A lone phenylalanine lay among the strand residues of this site, in the company of a histidine, two isoleucines and loops bearing a proline and an aspartate. The target was TrmO, the tRNA (N6-threonylcarbamoyladenosine(37)-N6)-methyltransferase from Anaerolineaceae, possibly just one domain of it. Every structure and binding outcome here came from computation, with no experiment behind it.

Target sequence: MTEFKPIGLIHTPNTDKSLTPIQSARSDLPGTVEVFSQYTEGLQGLEEFSHIFVFYEFHKSEKDIALLVNPYLDEKKHGLFATRFPCRPNPLGFSVVRLVTRKENILFISGADMLDGSPLLDIKPYIPEFDVFDATRTGWFKNRSVK

Starting minibinder, 94 residues: GRNIKAEFLDALAGLPDAREIFEVLFRFAEQRLRNRYPDADVENLTPEQFAEFQVDFPGAVAIIIAAAGPLDNPRLEALEREMRAEVREVERRR

The starting design could not be placed on the target with confidence. A script chose the substitutions, all in the binder, and each mutant was built on and compared with the best design so far.

## Mutant 1

Q31->E/R32->L was annotated as affinity-reducing in the prediction. The pair shifted the binder's helix 2 toward negative charge, but neither parent nor mutant had a reliable pose, so contacts could not explain the decline. The starting design was retained.

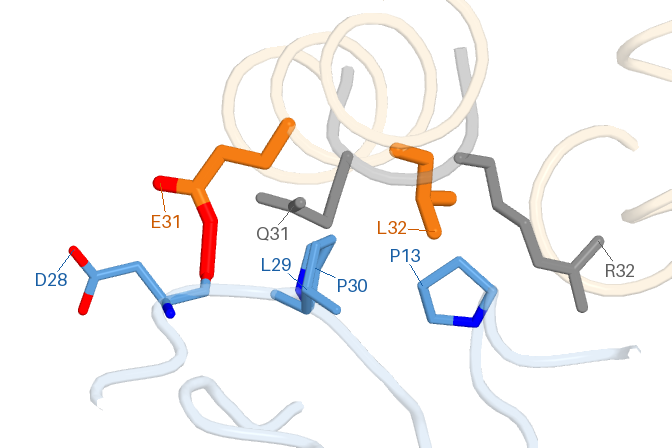
Q31->E/R32->L near target P13, D28, L29 and P30, with the old binder laid onto the new pose, old side chains in gray, new ones in orange and target residues in blue. Only one of the repeated predictions is pictured each time, with dashes for its possible hydrogen bonds; the discussion ignores those that don't recur across predictions.

## Mutant 2

On this prediction, E20->M/A60->S would make binding stronger. A credible pose appeared, with M20 of helix 2 lying against target V100 and T101, while S60 of helix 4 had no consistent partner. Methionine plausibly suited that patch better than a charged glutamate, although the two substitutions were not separated. Both were carried forward.

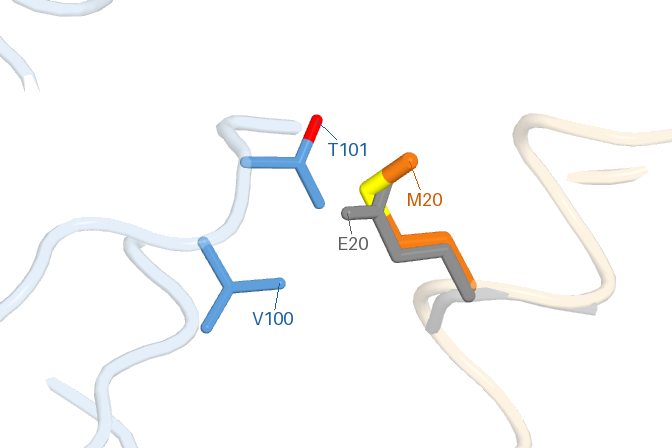
E20->M beside target V100 and T101.

## Mutant 3

With V24->F/F28->M/R32->Y, the modelled interaction was undermined and the pose became uncertain. All three sat on helix 2. V24 had rested on target V100 and F108, and F28 on target H11, T12, P13 and P30. R32 had touched target P13 and T15, hydrogen-bonded to the T12 backbone and formed a salt bridge with D116. With so much altered at once, this mutant alone identified no culprit, and it was dropped.

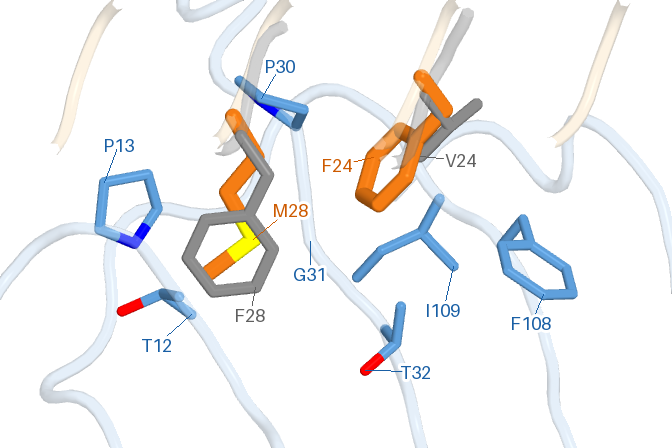
V24->F and F28->M laid onto the earlier design's pose, near target P13, P30, G31 and F108.

## Mutant 4

V24->F/I63->S made the binder bind far worse in the model. V24 and I63, the latter on helix 4, had both leaned on target F108, and afterward no dependable pose remained. Enlarging one partner of that ring while making the other small and polar may have spoiled the fit. Neither change was kept.

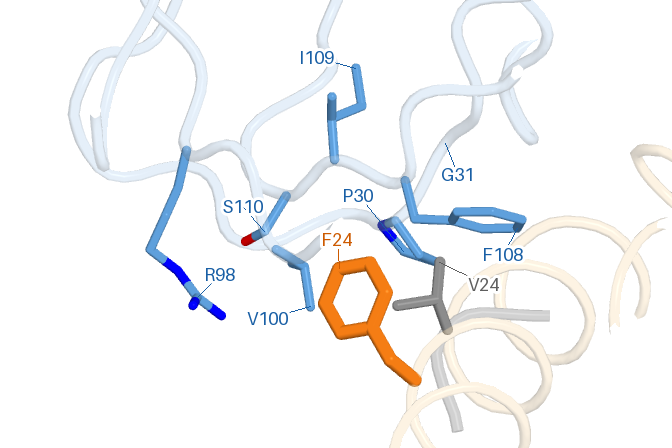
V24->F laid onto the earlier design's pose, among target P30, G31, V100 and F108.

## Mutant 5

Should L25->P/F28->W/Q31->R be made, recognition of the target was predicted to deteriorate sharply. L25 had touched target F108, F28 had covered the patch around target P13, and Q31 had met target P13 and L29. The mutant could not be docked reliably and was discarded. Proline lacks the backbone NH that a helix needs, making it a reasonable suspect, though the two bulkier replacements could also have contributed.

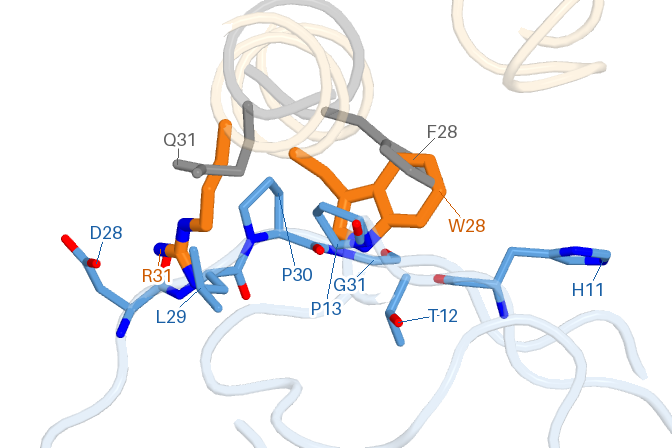
F28->W and Q31->R laid onto the earlier design's pose, near target H11, P13, L29 and P30.

## Mutant 6

The computed annotation for F28->S/N35->D/A67->E was strongly affinity-reducing, with no trustworthy pose. Serine removed the ring that had covered target H11, T12, P13 and P30. N35 had hydrogen-bonded to the backbone of target P13, and aspartate could not replace its amide as a donor. A67 had only grazed target K103. Lost nonpolar cover and a lost hydrogen bond were both plausible causes, and the mutant was set aside.

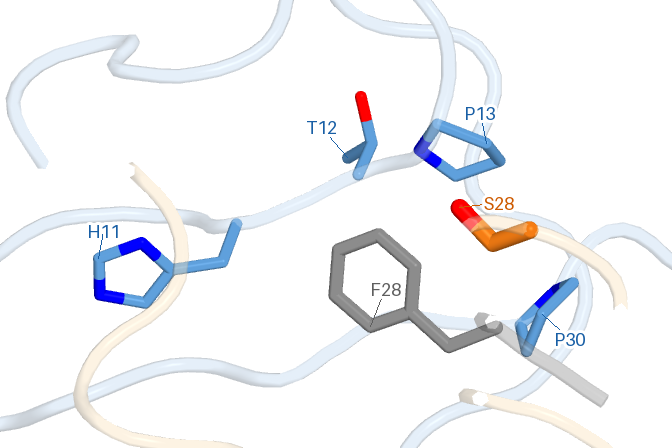
F28->S beside target H11, T12, P13 and P30.

## Mutant 7

On this prediction, V24->A/R32->Y/I63->S would make binding much weaker. The side chains at 24 and 63 that had flanked target F108 both shrank, and tyrosine could not reproduce the salt bridge from R32 to target D116. No convincing pose survived, perhaps because both parts of the interface lost support together. The best design so far remained mutant 2.

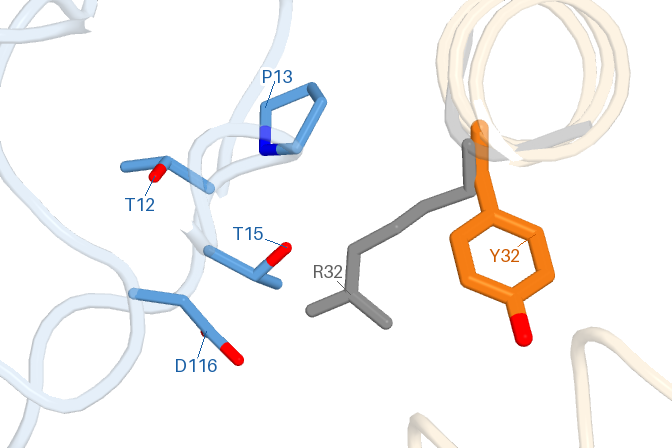
R32->Y laid onto the earlier design's pose, near target T12, P13, T15 and D116.

## Mutant 8

Due to L25->D/Q31->H, the predicted interaction was severely undermined, and the binder's placement became doubtful. Aspartate put a charge where leucine had met target F108, a likely cost beside a nonpolar ring. Histidine also replaced the glutamine lying against target P13 and L29, so the blame could not be apportioned. The pair was dropped.

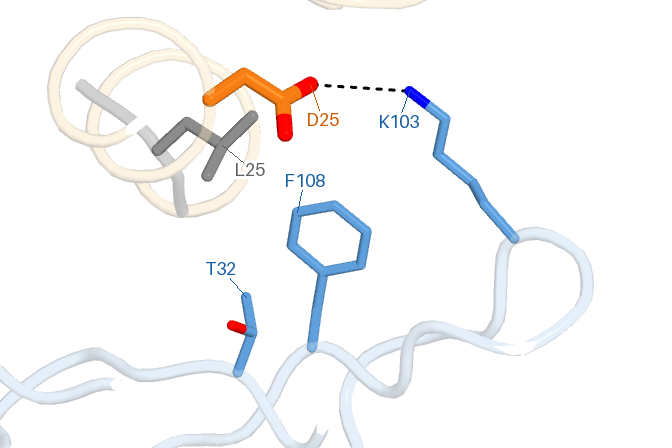
L25->D near target T32, K103 and F108.

## Mutant 9

F28->M/R32->Y made the binder bind better, as computed. M28 kept target H11, T12 and P30 and exchanged P13 for G31, perhaps because a flexible chain could follow the surface beside a glycine. Y32 retained only target T15, giving up the backbone hydrogen bond and salt bridge, while binder F57 gained contact with target D116.

Both substitutions were carried forward. Mutant 3 had differed from this one only by V24->F, so that phenylalanine was unfavorable in this background.

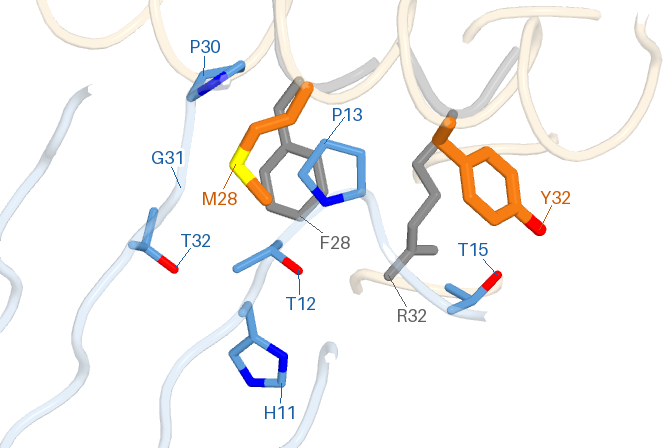
F28->M/R32->Y near target H11, T12, T15, P30 and G31.

## Mutant 10

With Y37->D/I63->M, recognition of the target was expected to improve. Loop position 37 had no regular target contact before or after. Position 63 left target F108 for H11, E34 and I106, which the longer, unbranched methionine may have reached more easily.

Elsewhere, M28 traded target H11 for P13, Q31 gained target P30, and R27 came near the like-charged target R98. L25 lost target F108, and Y32 lost target T15. The pair was kept, with neither substitution isolated as the cause.

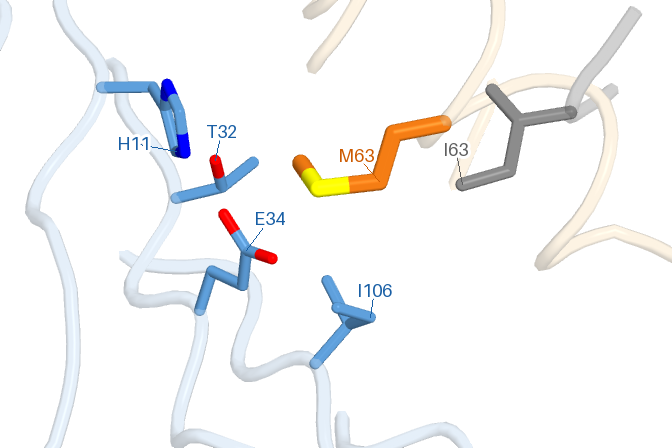
I63->M near target H11, T32, E34 and I106, with the old binder laid onto the new pose.

## Mutant 11

D17->E/V24->F was annotated as strongly affinity-reducing in the model. The new contacts looked attractive: E17 on helix 2, previously an unengaged aspartate, formed a salt bridge with target K103, and F24 spread across target P30, G31, F108 and I109. S60 also met target H11, and R27 moved clear of target R98. However, M20 and F24 lacked the earlier contacts with target V100, and M28 lost target P13. These shifts did not readily explain so large a decline. The mutant was discarded.

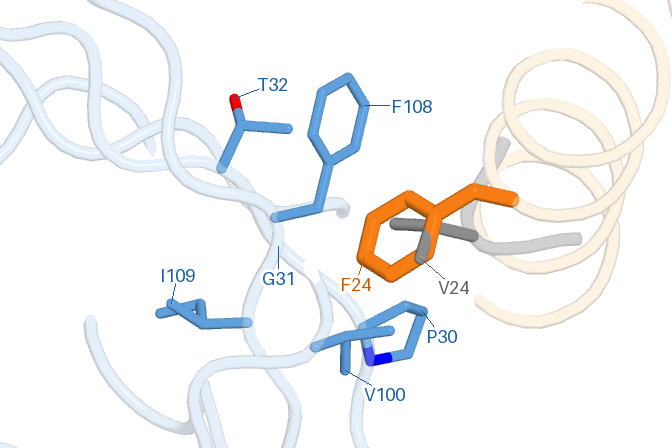
V24->F among target P30, G31, V100, F108 and I109.

## Mutant 12

On this prediction, V24->F/V42->P/F57->S would make binding stronger. F24 lay across target P30, G31, T32 and F108, while loop position 42 stayed out of contact. In another loop, F57 had covered target P13 and T15, whereas S57 hydrogen-bonded to target D116. Y32 took up target P13 and T15, and D56 also reached T15. M20 lost target V100, S60 lost a hydrogen bond to target H11, and R27 withdrew from target R98.

All three were carried forward. V24->F had appeared in three unfavorable mutants, so its value seemed to depend on its companions, possibly on the room freed at 57.

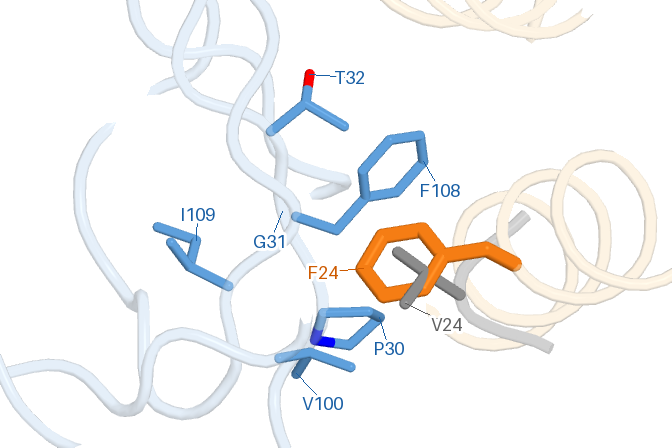
V24->F among target P30, G31, T32, V100 and F108.

## Mutant 13

After M63->S/E86->L, the computed interaction was essentially undisturbed. S63 gave up target H11 and E34 but kept I106 and hydrogen-bonded to T32, and binder A67 also reached target I106. These gains may have offset the smaller side chain. Position 86, on helix 5, remained away from the interface. Mutant 12 stayed the best design so far.

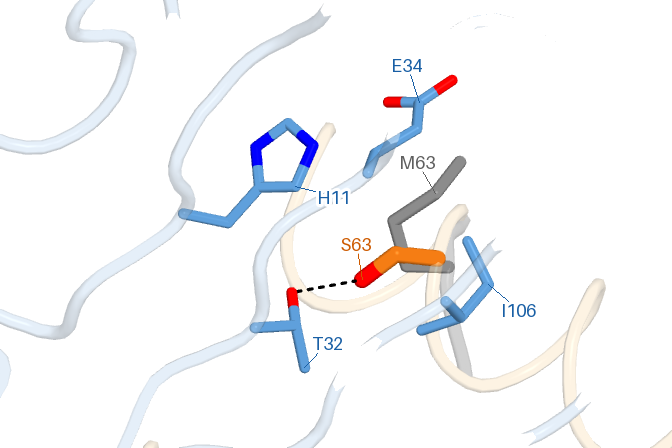
M63->S near target H11, T32, E34 and I106.

## Mutant 14

M20->E/M63->S/E91->L made the binder bind far worse in the prediction, leaving no secure pose. M20 had only brushed target K103, M63 had touched target H11, E34 and I106, and E91 on helix 5 had no lasting partner. Because M63->S had just been tolerated, the trouble may have lain in the other substitutions or in their combination. None was kept.

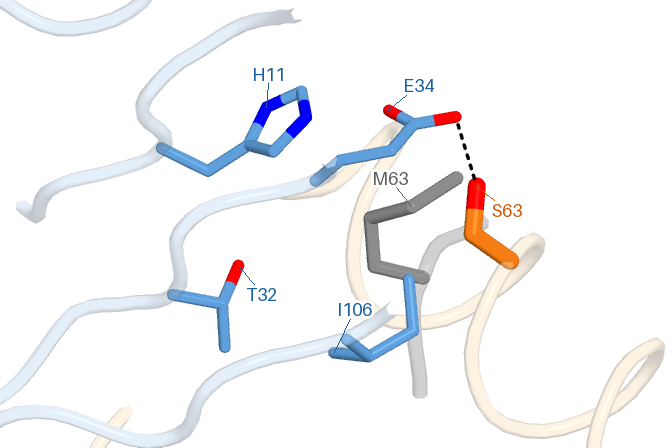
M63->S with target H11, T32, E34 and I106.

## Mutant 15

Should M20->E/E23->A/E80->Q be made, recognition was predicted to improve. Position 20 lost its faint touch on target K103, and neither 23 on helix 2 nor 80 on helix 5 engaged the target, so contacts did not explain the gain. All three were carried forward. This restored the original E20, suggesting that methionine was dispensable by this stage and that M20->E alone did not account for mutant 14.

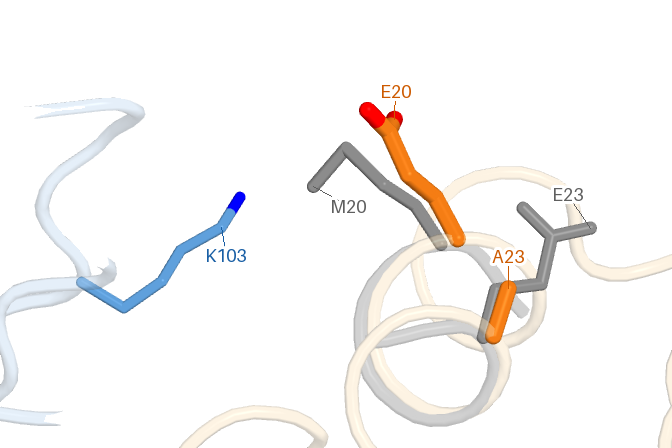
M20->E and E23->A, shown with target K103.

## Mutant 16

The predicted annotation for R27->Q/R36->L/A66->F was strongly affinity-reducing. R27 on helix 2 had lain against target P30, which glutamine merely skimmed. The light contacts of R36 with target L19 and of A66 with target I106 disappeared. I21 gained target K103 and F24 traded target G31 for V100, while D56 lost target T15 and A67 lost target K103. The binder may have settled less snugly, though no single cause emerged. The mutant was dropped.

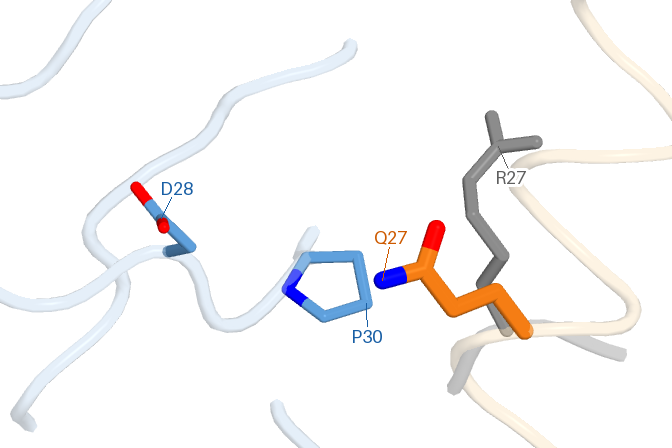
R27->Q beside target D28 and P30.

## Mutant 17

On this prediction, F24->V/M28->R/S60->M would make binding much weaker, and the pose could no longer be trusted. Valine shrank the cover over target P30, G31 and F108, and arginine brought charge to the uncharged patch of target T12, P13, P30 and G31. Methionine added bulk where S60 had just skirted target H11, T12 and D116. Any of these could have disrupted the fit, and none was retained.

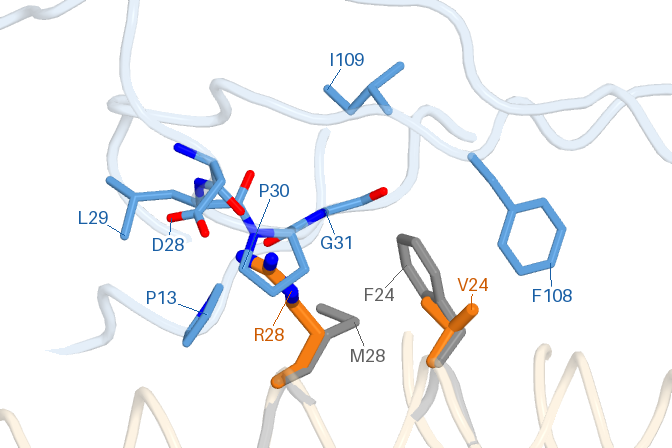
F24->V and M28->R laid onto the earlier design's pose, near target P13, P30, G31 and F108.

## Mutant 18

Due to M28->F/S60->A, both returns to starting residues, the modelled interaction was heavily undermined. F28 gained target H11 but lost P30, and A60 settled against target H11. I21, Q31 and I64 gained target K103, P30 and T32 respectively, but Y32 lost target P13 and T15, and D56 lost T15. The rigid ring or the missing hydroxyl may have unsettled the binder along that target loop. The pair was discarded.

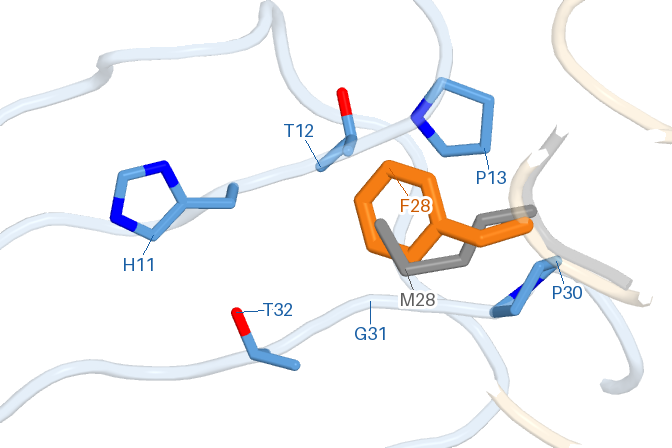
M28->F among target H11, T12, P13, P30 and G31.

## The resulting design

Mutant 15 was the best overall, with a confidently modelled interface and predicted binding far better than the start. It carried E23->A/V24->F/F28->M/R32->Y/Y37->D/V42->P/F57->S/A60->S/I63->M/E80->Q.

Final sequence: GRNIKAEFLDALAGLPDAREIFAFLFRMAEQYLRNRDPDADPENLTPEQFAEFQVDSPGSVAMIIAAAGPLDNPRLEALQREMRAEVREVERRR

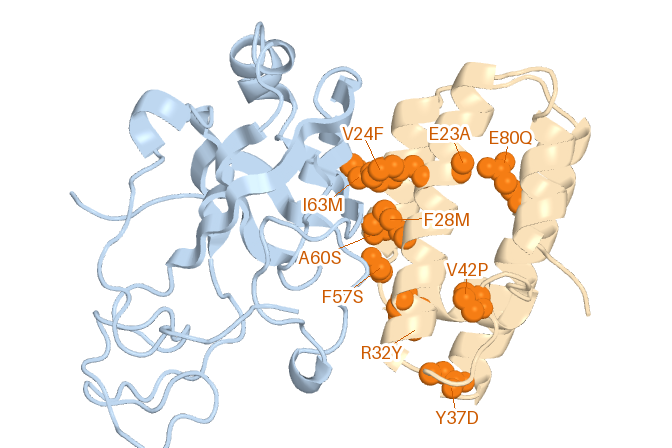
The whole final complex, with the target in pale blue, the binder in pale orange and side chains that differ from the start as orange spheres.

## What the target wanted

The predictions favored nonpolar cover for target F108, supplied by binder I21, F24, I64 and A67, with M63 nearby against target H11, E34 and I106. F24 also covered target P30 and G31, but was favored only once P42 and S57 accompanied it. Serine at 63 was tolerated in just one background.

Around target P13 and P30, they favored flexible M28, flanked by the long side chains of R27 and Q31, with aromatic Y32 over target P13 and T15 and D56 also against T15. Small polar donors completed the interface: N35 to the target P13 backbone and S57 to target D116, with S60 close by.

The predictions disfavored mutants carrying proline or aspartate at 25, serine, arginine or tryptophan at 28, or aspartate at 35, as well as the joint return to F28 and A60. Since every substitution came with others, these preferences applied to combinations, and a new salt bridge or broader contact did not by itself ensure better predicted binding.